# Fitting a nanobody to a cyclophilin-like domain

A surface built mainly from β-strands poses a double chemical problem when aromatic rings lie among polar groups. A binder must cover the rings while replacing the hydrogen bonds that their neighbours would otherwise make with water. The target here, a cyclophilin-like domain-containing protein from Bacillota, presented such a site to a nanobody (VHH).

Target sequence: MKITVGDYELLATFEDNPSARAFQELLAQGPLTVSMEDYGGFEKVGPLGTTLTRSDTSITTQPGDVILYQGNQITIYYGTNSWTFTRLAKIDDPTDLQAKLGEGTVQVTFSLA

Starting nanobody: DVQLVESGGGLVQAGGSLRLSCAASGFTFSDYNMYWGRQAPGKGREWVSGINAISGYTAYASSVKGRFTISRDNAKNTLYLQMNNLKPEDTALYYCAKDYEPGGGGGAYWGQGTQVTVSS

This is the structural model for those sequences.
Amino acid sequence: MKITVGDYELLATFEDNPSARAFQELLAQGPLTVSMEDYGGFEKVGPLGTTLTRSDTSITTQPGDVILYQGNQITIYYGTNSWTFTRLAKIDDPTDLQAKLGEGTVQVTFSLA
Amino acid sequence: DVQLVESGGGLVQAGGSLRLSCAASGFTFSDYNMYWGRQAPGKGREWVSGINAISGYTAYASSVKGRFTISRDNAKNTLYLQMNNLKPEDTALYYCAKDYEPGGGGGAYWGQGTQVTVSS
């Protein structure tokens, strides 16, 4: 998967679960752009625009985790949070991720590479 | 009903310190991440600091890192913000916030705020 934000292109590896497969199928129909905003200083969050099946497990997030929250929101963690989440993917190189994502509301495009 | 009541704001000289408190009720405080936000005149509300319910992990806006310290006392249902080395640009209405749901990201409840004014 490729994540495009501002001038950055970030590569991510899909997880092996039914939710990640559903997200791959969604992206096979074309790139998805999400308006994502900061939440709490831990994550970027935005509406997926559809509902995917959930594969929730107990997760402590790491920078680069791409999370499906409640089936209908997509998040990119640059901080740590612990809850029951569905991990869709991991950004391969999370170096300076918060800075690369930028501040405030940003447009993030998800695509098959 | 969820209630978040901030206190401890006031007028302080630049370089001074204040400690804000947020008294919480109407929910199981220890289950939720808690946050401080602020809104300066003519500007949008911004996140200042957050603290995890489970891990105790803390995050800060770059503008306050090293000067502000978030903490919580679960026995007293109280959130704190220690603000040191205050600057005029820290002047704002400071809000306590709680997640709608424990997972974060789904929106927040905000208190009424406490005013902090830093004179030069």
């Amino acid at each position: 998967m490729k994540i495009t934000v501002g001038d950055y292109e970030l590569l991510a590896t899909f997880e092996d679960n039914p939710s990640a497969r559903a997200f791959q199928e969604l992206l096979a129909q074309g790139p998805l752009t999400v308006s994502m905003e900061d939440y709490g200083g831990f994550e970027k969050v935005g509406p997926l625009g559809t509902t995917l099946t959930r594969s929730d497990t107990s997760i402590t997030t790491q920078p680069g985790d791409v999370i499906l929250y409640q089936g209908n929101q997509i998040t990119i963690y640059y901080g740590t949070n612990s809850w029951t989440f569905t991990r869709l993917a991991k950004i391969d190189d999370p170096t300076d991720l918060q800075a690369k994502l930028g501040e405030g509301t940003v447009q993030v495009t998800f695509s098959l590479a | 009903d969820v209630q978040l009541v901030e206190s401890g704001g006031g007028l302080v000289q630049a370089g001074g310190s204040l400690r804000l408190s947020c008294a919480a009720s109407g929910f199981t405080f220890s289950d939720y991440n808690m946050y401080w936000g602020r809104q300066a005149p003519g500007k949008g509300r911004e996140w200042v600091s957050g603290i995890n319910a489970i891990s105790g992990y803390t995050a800060y806006a770059s503008s306050v890192k090293g000067r502000f310290t978030i903490s919580r006392d679960n026995a007293k249902n109280t959130l704190y913000l220690q603000m040191n080395n205050l600057k005029p640009e820290d002047t704002a209405l400071y809000y306590c916030a709680k997640d709608y749901e424990p997972g974060g990201g789904g929106g927040a409840y905000w208190g009424q705020g406490t005013q902090v004014t830093v004179s030069s």

All structures and binding outcomes below were predicted, with no affinity measurements to support them. Residues are numbered sequentially along each chain, without an antibody numbering scheme. Target residues are always labelled as such, and all others belong to the binder.

In the starting model, Tyr35 of CDR1 and Trp47 of the framework lay against target Tyr39 and Gly40, while CDR2 gathered around target Phe42. The glycine-rich CDR3 made hydrogen bonds through both its backbone and its acidic side chains. Each variant was made from the best design so far, the incumbent, and compared with it. Changes were carried forward only when a variant became the incumbent.

## CDR2 and the CDR3 backbone

Asn52Tyr came out behind the starting design in the prediction. Asn52, in CDR2, had rested against target Phe42. A tyrosine could in principle stack with that ring, but the variant could not be placed reliably on the target, so its contacts were unknown. The larger side chain may have lacked room.

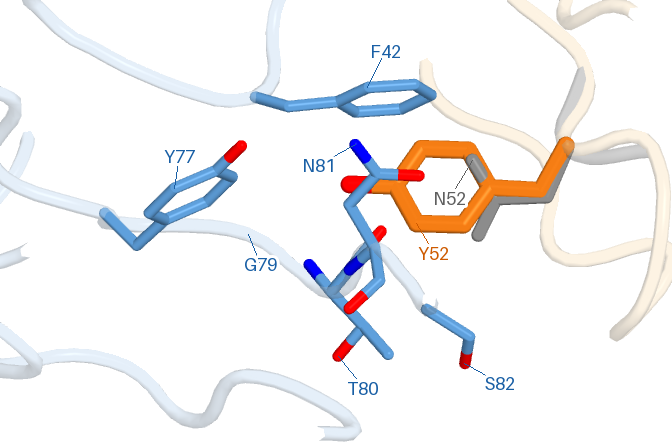
Asn52Tyr is overlaid on the incumbent's pose, with the old side chain gray, the new one orange, and target residues including Phe42, Thr80 and Asn81 blue. Here and below, any dashes link polar atoms that lie close in one sampled model; only those that persist from model to model count as bonds in the text.

For Asn52Thr + Gly105Ala, predicted affinity was lower. Besides altering the neighbour of target Phe42, this pair added a methyl group where the CDR3 backbone had hydrogen-bonded to target Glu43. No dependable structure emerged, and the loss could not be assigned to either change.

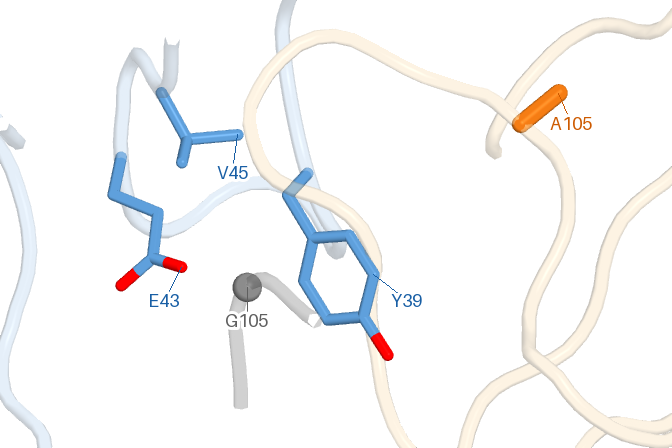
Gly105Ala is overlaid on the incumbent's pose near target Tyr39, Glu43 and Val45.

Glu101Asp + Gly104Pro was predicted to destabilize the complex greatly. In CDR3, Glu101 had hydrogen-bonded to target Gln70, and the Gly104 backbone to target Tyr69. Aspartate has a shorter reach, while proline restricts the backbone and lacks an amide hydrogen. Either could have broken a bond, although the new arrangement was uncertain.

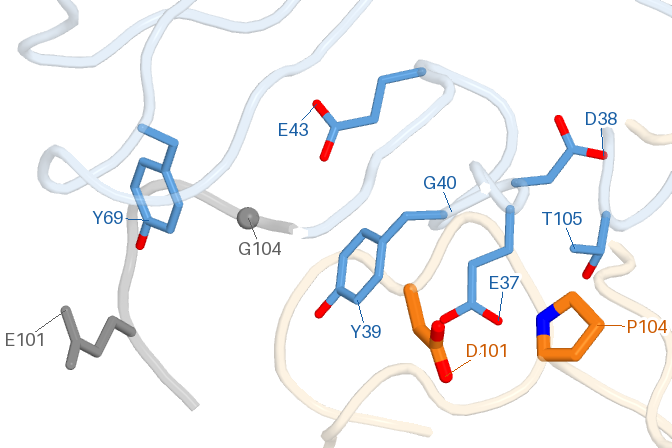
Glu101Asp + Gly104Pro is overlaid on the incumbent's pose near target Tyr39, Glu43 and Tyr69.

Gly107Asn fell far behind in the prediction. The backbone of this CDR3 glycine had formed a hydrogen bond with target Tyr39, and the variant had no trustworthy binding geometry. Even a backbone contact can depend on residue identity, because a side chain needs space and influences how the chain bends.

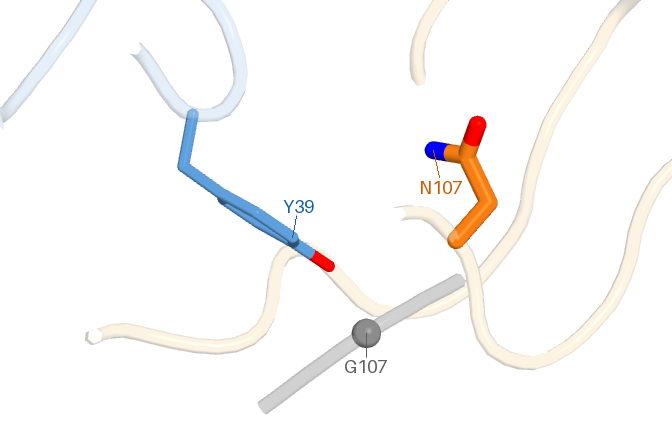
Gly107Asn is overlaid on the incumbent's pose beside target Tyr39.

With Gly105Pro, predicted affinity was higher, and this variant became the incumbent. The backbone hydrogen bond to target Glu43 gave way to packing of the proline ring against target Tyr39 and Tyr69. Elsewhere, Gly104 lost its bond to target Tyr69, while Ser62 gained one to target Glu103. Proline sits well against aromatic rings and stiffens a flexible loop, which plausibly outweighed the lost bonds.

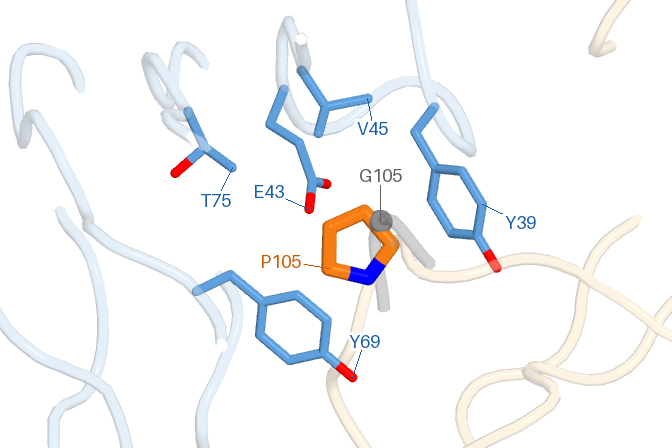
Gly105Pro is shown with target Tyr39, Glu43, Val45, Tyr69 and Thr75.

## CDR1 and CDR2 near target Phe42 and Asn81

Asp31Glu + Asn52Thr came out far ahead in the prediction, and both changes joined Pro105 in the new incumbent. Position 31, in CDR1, had no persistent target contact before or after. Asn52 had by then been hydrogen-bonding to the backbone of target Thr80, whereas Thr52 nestled against target Phe42 and Asn81. Nearby, Tyr57 left target Phe42 and Gly79 and gained contact with target Thr60.

Threonine offers a methyl group on a compact side chain, so it may have fitted where tyrosine could not. The contacts made it the likelier contributor, but it was never tested alone, and it had come out behind when paired with Gly105Ala.

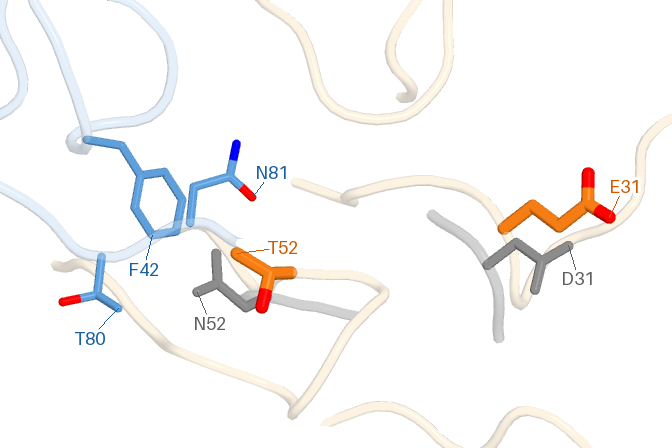
Asp31Glu + Asn52Thr is shown with target Phe42, Thr80 and Asn81.

## CDR3 and Tyr35 around target Tyr39

Predicted affinity was much lower with Gly103His + Pro105Tyr. The Gly103 backbone had hydrogen-bonded to target Asn81, and Pro105 had been lodged among target Tyr39, Val45 and Tyr69. Two bulky rings may have overcrowded this part of CDR3, but the complex was too uncertain to show it.

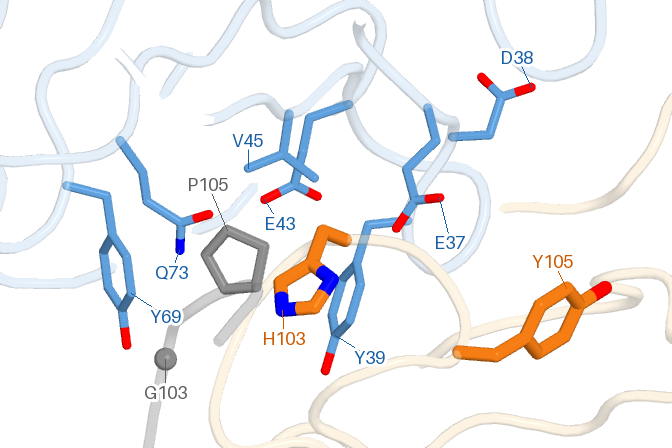
Gly103His + Pro105Tyr is overlaid on the incumbent's pose near target Tyr39, Val45 and Tyr69.

Pro105Ile was predicted to destabilize the complex severely. Isoleucine kept the position nonpolar, yet no reliable packing against the target tyrosines and valine could be established. Hydrophobicity alone therefore seemed insufficient, and proline's compact shape or its hold on the backbone probably mattered.

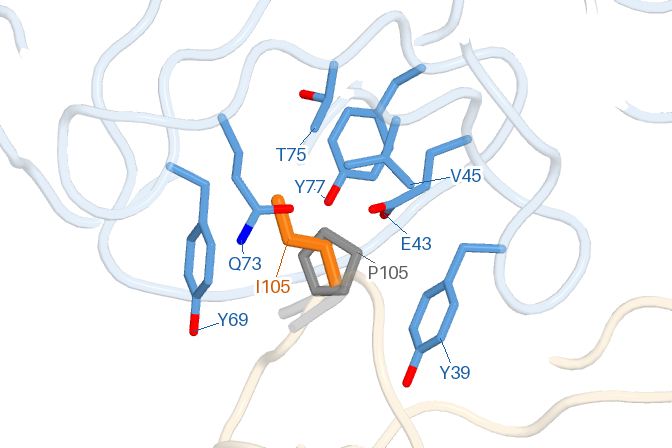
Pro105Ile is shown among target residues including Tyr39, Val45 and Tyr69.

The prediction put Tyr35Lys + Gly103Thr far behind. Tyr35 had covered target Tyr39, Gly40 and Phe42, a patch likely to suit a flat ring better than a flexible, charged chain. Threonine also added a branch where the backbone had met target Asn81. The binding mode was unresolved, and either change could have been responsible.

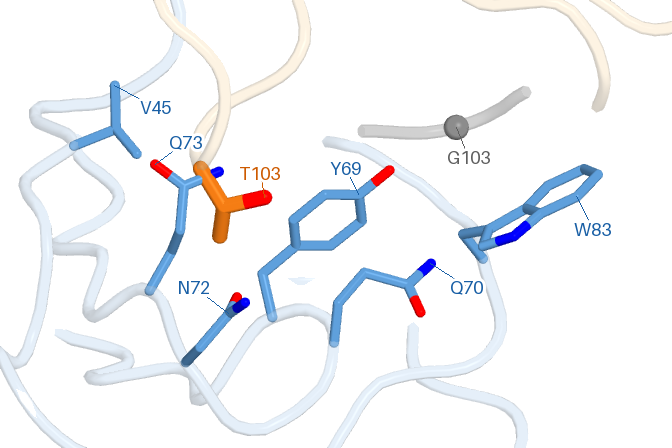
Gly103Thr is overlaid on the incumbent's pose near target Tyr69, Gln70 and Trp83.

Pro105Gly + Ala108Val had a much lower predicted affinity. It removed the ring that had met target Tyr39, Val45 and Tyr69, and enlarged a CDR3 residue that had only grazed target Tyr39. Losing proline was a plausible cause, but the new contacts were unclear and valine may also have contributed.

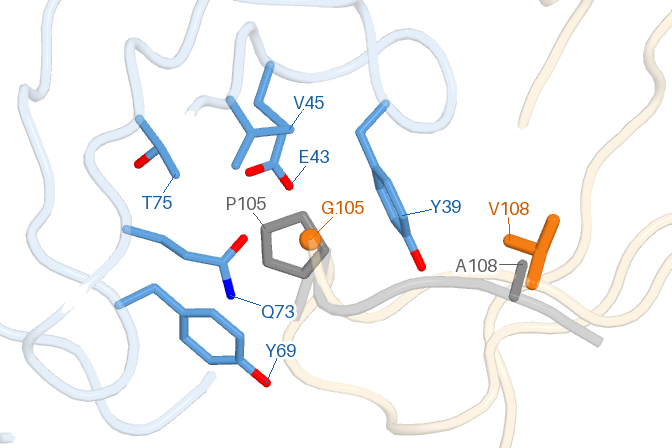
Pro105Gly + Ala108Val is shown with target residues including Tyr39, Val45 and Tyr69.

A large destabilization was predicted for Tyr35Arg + Gly103Ile. Neither the packing around target Gly40 nor the backbone bond to target Asn81 could be confirmed, since the variant found no convincing placement. Arginine has a flat end group, but its charge is costly to bury, and branched isoleucine may have strained the loop.

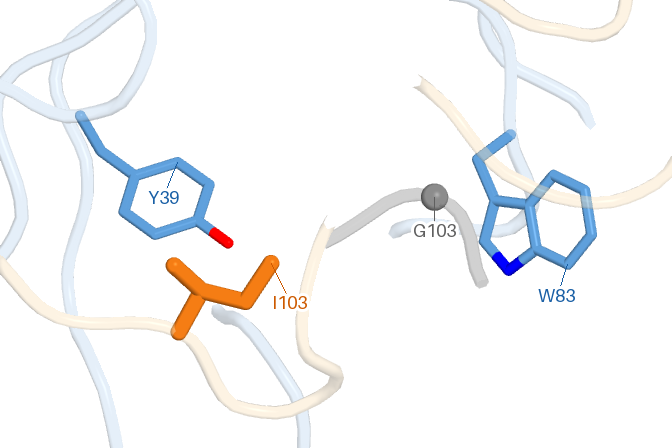
Gly103Ile is overlaid on the incumbent's pose near target Tyr39 and Trp83.

Thr58Lys + Pro105Gly came out far behind in the prediction. In CDR2, Thr58 had brushed target Phe42, and lysine made no lasting contact. Gly105 only skimmed target Tyr39, Glu43, Val45, Tyr69 and Gln73, while Tyr57 shifted from target Thr60 back to target Phe42 and Gly79. The loss of proline's snug packing was the most evident explanation, though the pair did not isolate it.

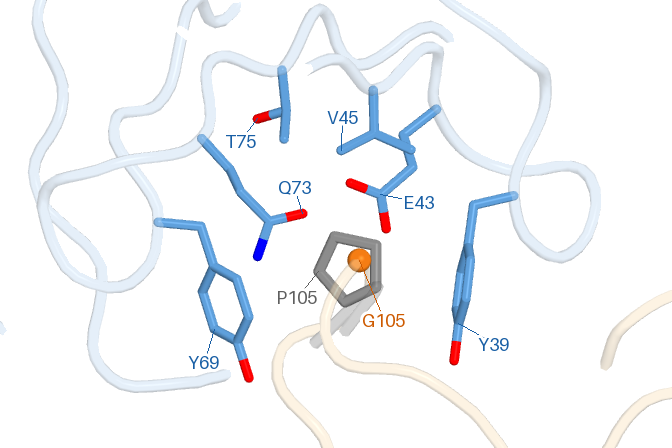
Pro105Gly is shown with target residues including Tyr39, Val45, Tyr69 and Gln73.

## The acidic side chains of CDR3

Glu101His lowered predicted affinity sharply. Glutamate had hydrogen-bonded to target Gln70, and the histidine variant could not be positioned with confidence. Histidine can also form hydrogen bonds, but its ring may not have reproduced the reach and geometry of the carboxylate.

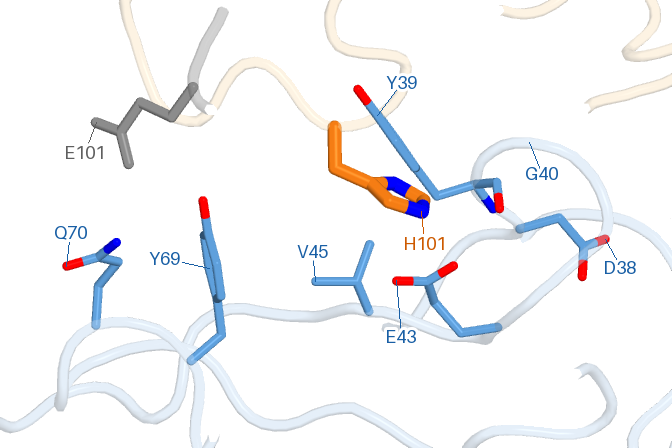
Glu101His is overlaid on the incumbent's pose near target Tyr39, Tyr69 and Gln70.

Asp99Glu was predicted to destabilize the complex strongly. Asp99 had hydrogen-bonded to target Tyr39, whereas glutamate made only glancing contact. A new bond from the Gly104 backbone to the same tyrosine evidently did not compensate. Because the charge was unchanged, the extra methylene probably put the carboxylate out of position.

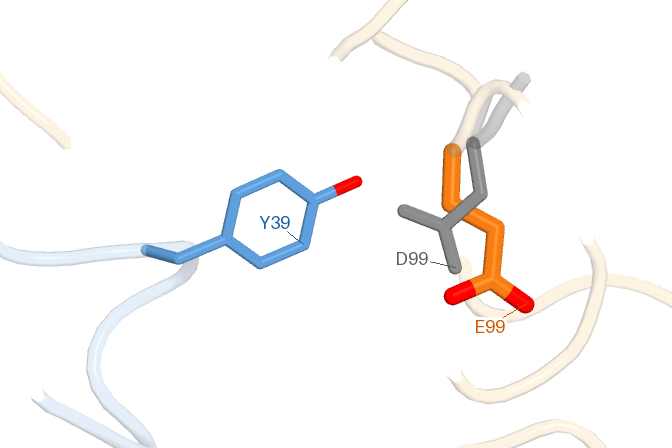
Asp99Glu is shown beside target Tyr39.

For Tyr35Arg + Glu101Tyr, predicted affinity was far lower. The pair replaced both the ring lying on target Tyr39, Gly40 and Phe42 and the carboxylate bonded to target Gln70. It may have mismatched the chemistry at both sites, but no credible pose was available to check this.

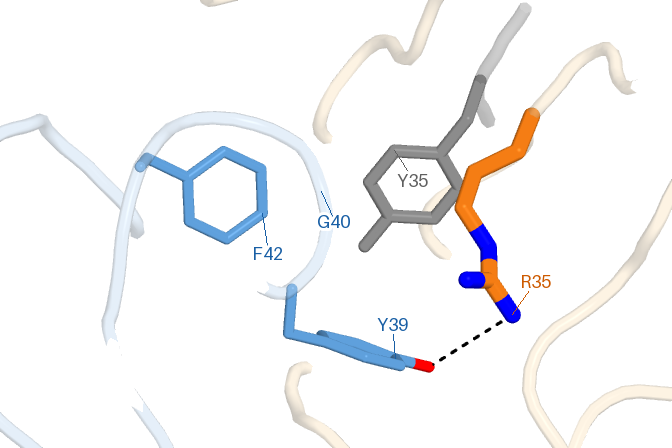
Tyr35Arg is shown with target Tyr39, Gly40 and Phe42.

## The CDR3 glycines and Ile54 of CDR2

Gly107Leu landed far behind in the prediction. The fate of the backbone bond to target Tyr39 was unknown, as the modelled complex was unreliable. Polar asparagine and nonpolar leucine had now fared alike here, which suggested a need for small size or backbone freedom.

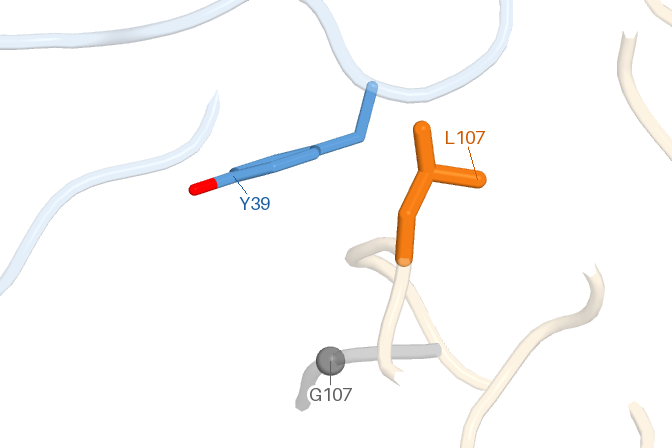
Gly107Leu is shown beside target Tyr39.

Predicted affinity dropped steeply with Gly104Phe. In the incumbent, Gly104 had made only faint contact with target Tyr39 and Tyr69, and the variant's placement was uncertain, so contacts did not explain the result. Glycine may have permitted a bend needed next to Pro105.

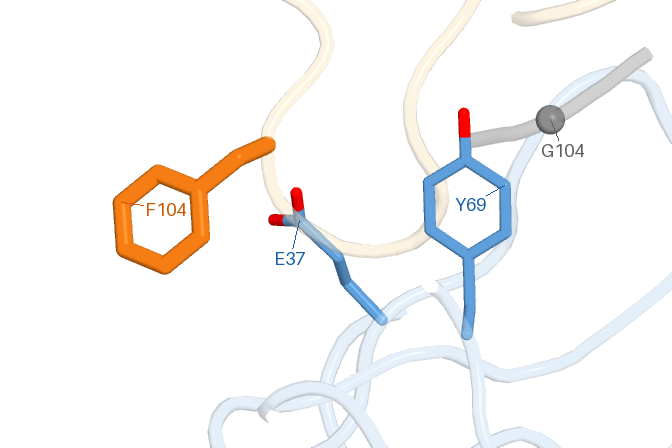
Gly104Phe is overlaid on the incumbent's pose near target Glu37 and Tyr69.

Ile54Ser + Gly103Trp was predicted to destabilize the complex greatly. Ile54 had leaned on target Ser82 and Trp83, and serine offered much less nonpolar surface. Tryptophan added great bulk where the backbone had bonded to target Asn81. Either could have hurt, and no clear structure distinguished them.

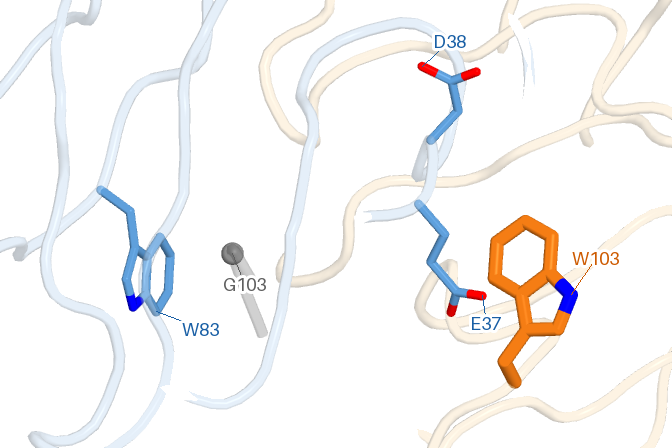
Gly103Trp is overlaid on the incumbent's pose near target Glu37, Asp38 and Trp83.

## The whole interface

The best design overall carried Asp31Glu + Asn52Thr + Gly105Pro. It came out far ahead of the start in the prediction, with an interface modelled at moderate confidence.

Final nanobody: DVQLVESGGGLVQAGGSLRLSCAASGFTFSEYNMYWGRQAPGKGREWVSGITAISGYTAYASSVKGRFTISRDNAKNTLYLQMNNLKPEDTALYYCAKDYEPGGPGGAYWGQGTQVTVSS

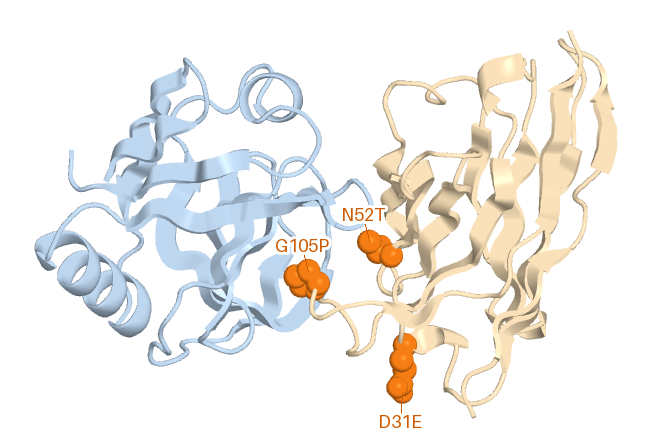
The final complex is shown with the target pale blue, the binder pale orange, and the side chains from Asp31Glu + Asn52Thr + Gly105Pro as orange spheres.

The predictions favored a binder that surrounded target Tyr39, with aromatic rings at 35 and 47, proline at 105, and hydrogen bonds from a short aspartate at 99 and the backbone of Gly107. Near target Phe42 and Asn81, they favored compact threonine at 52, at least alongside Glu31 and Pro105. Glu101 reached target Gln70, Asn33 and the Gly103 backbone bonded to target Asn81, and nonpolar Ile54 and Pro102 met target Trp83. Tyr57 and Ala59 added further packing. Positions 33, 47, 57, 59 and 102 were never varied, so their preferences remained untested.

The predictions argued against tyrosine at 52, a longer acid at 99, histidine at 101, isoleucine at 105, and bulk at 104 or 107. Positive charge at 35, larger residues at 103 and a return to glycine at 105 also looked unfavorable, though only in paired changes. Overall, they favored compact packing against the target's aromatic rings, with glycine kept at 103, 104 and 107 around a proline at 105.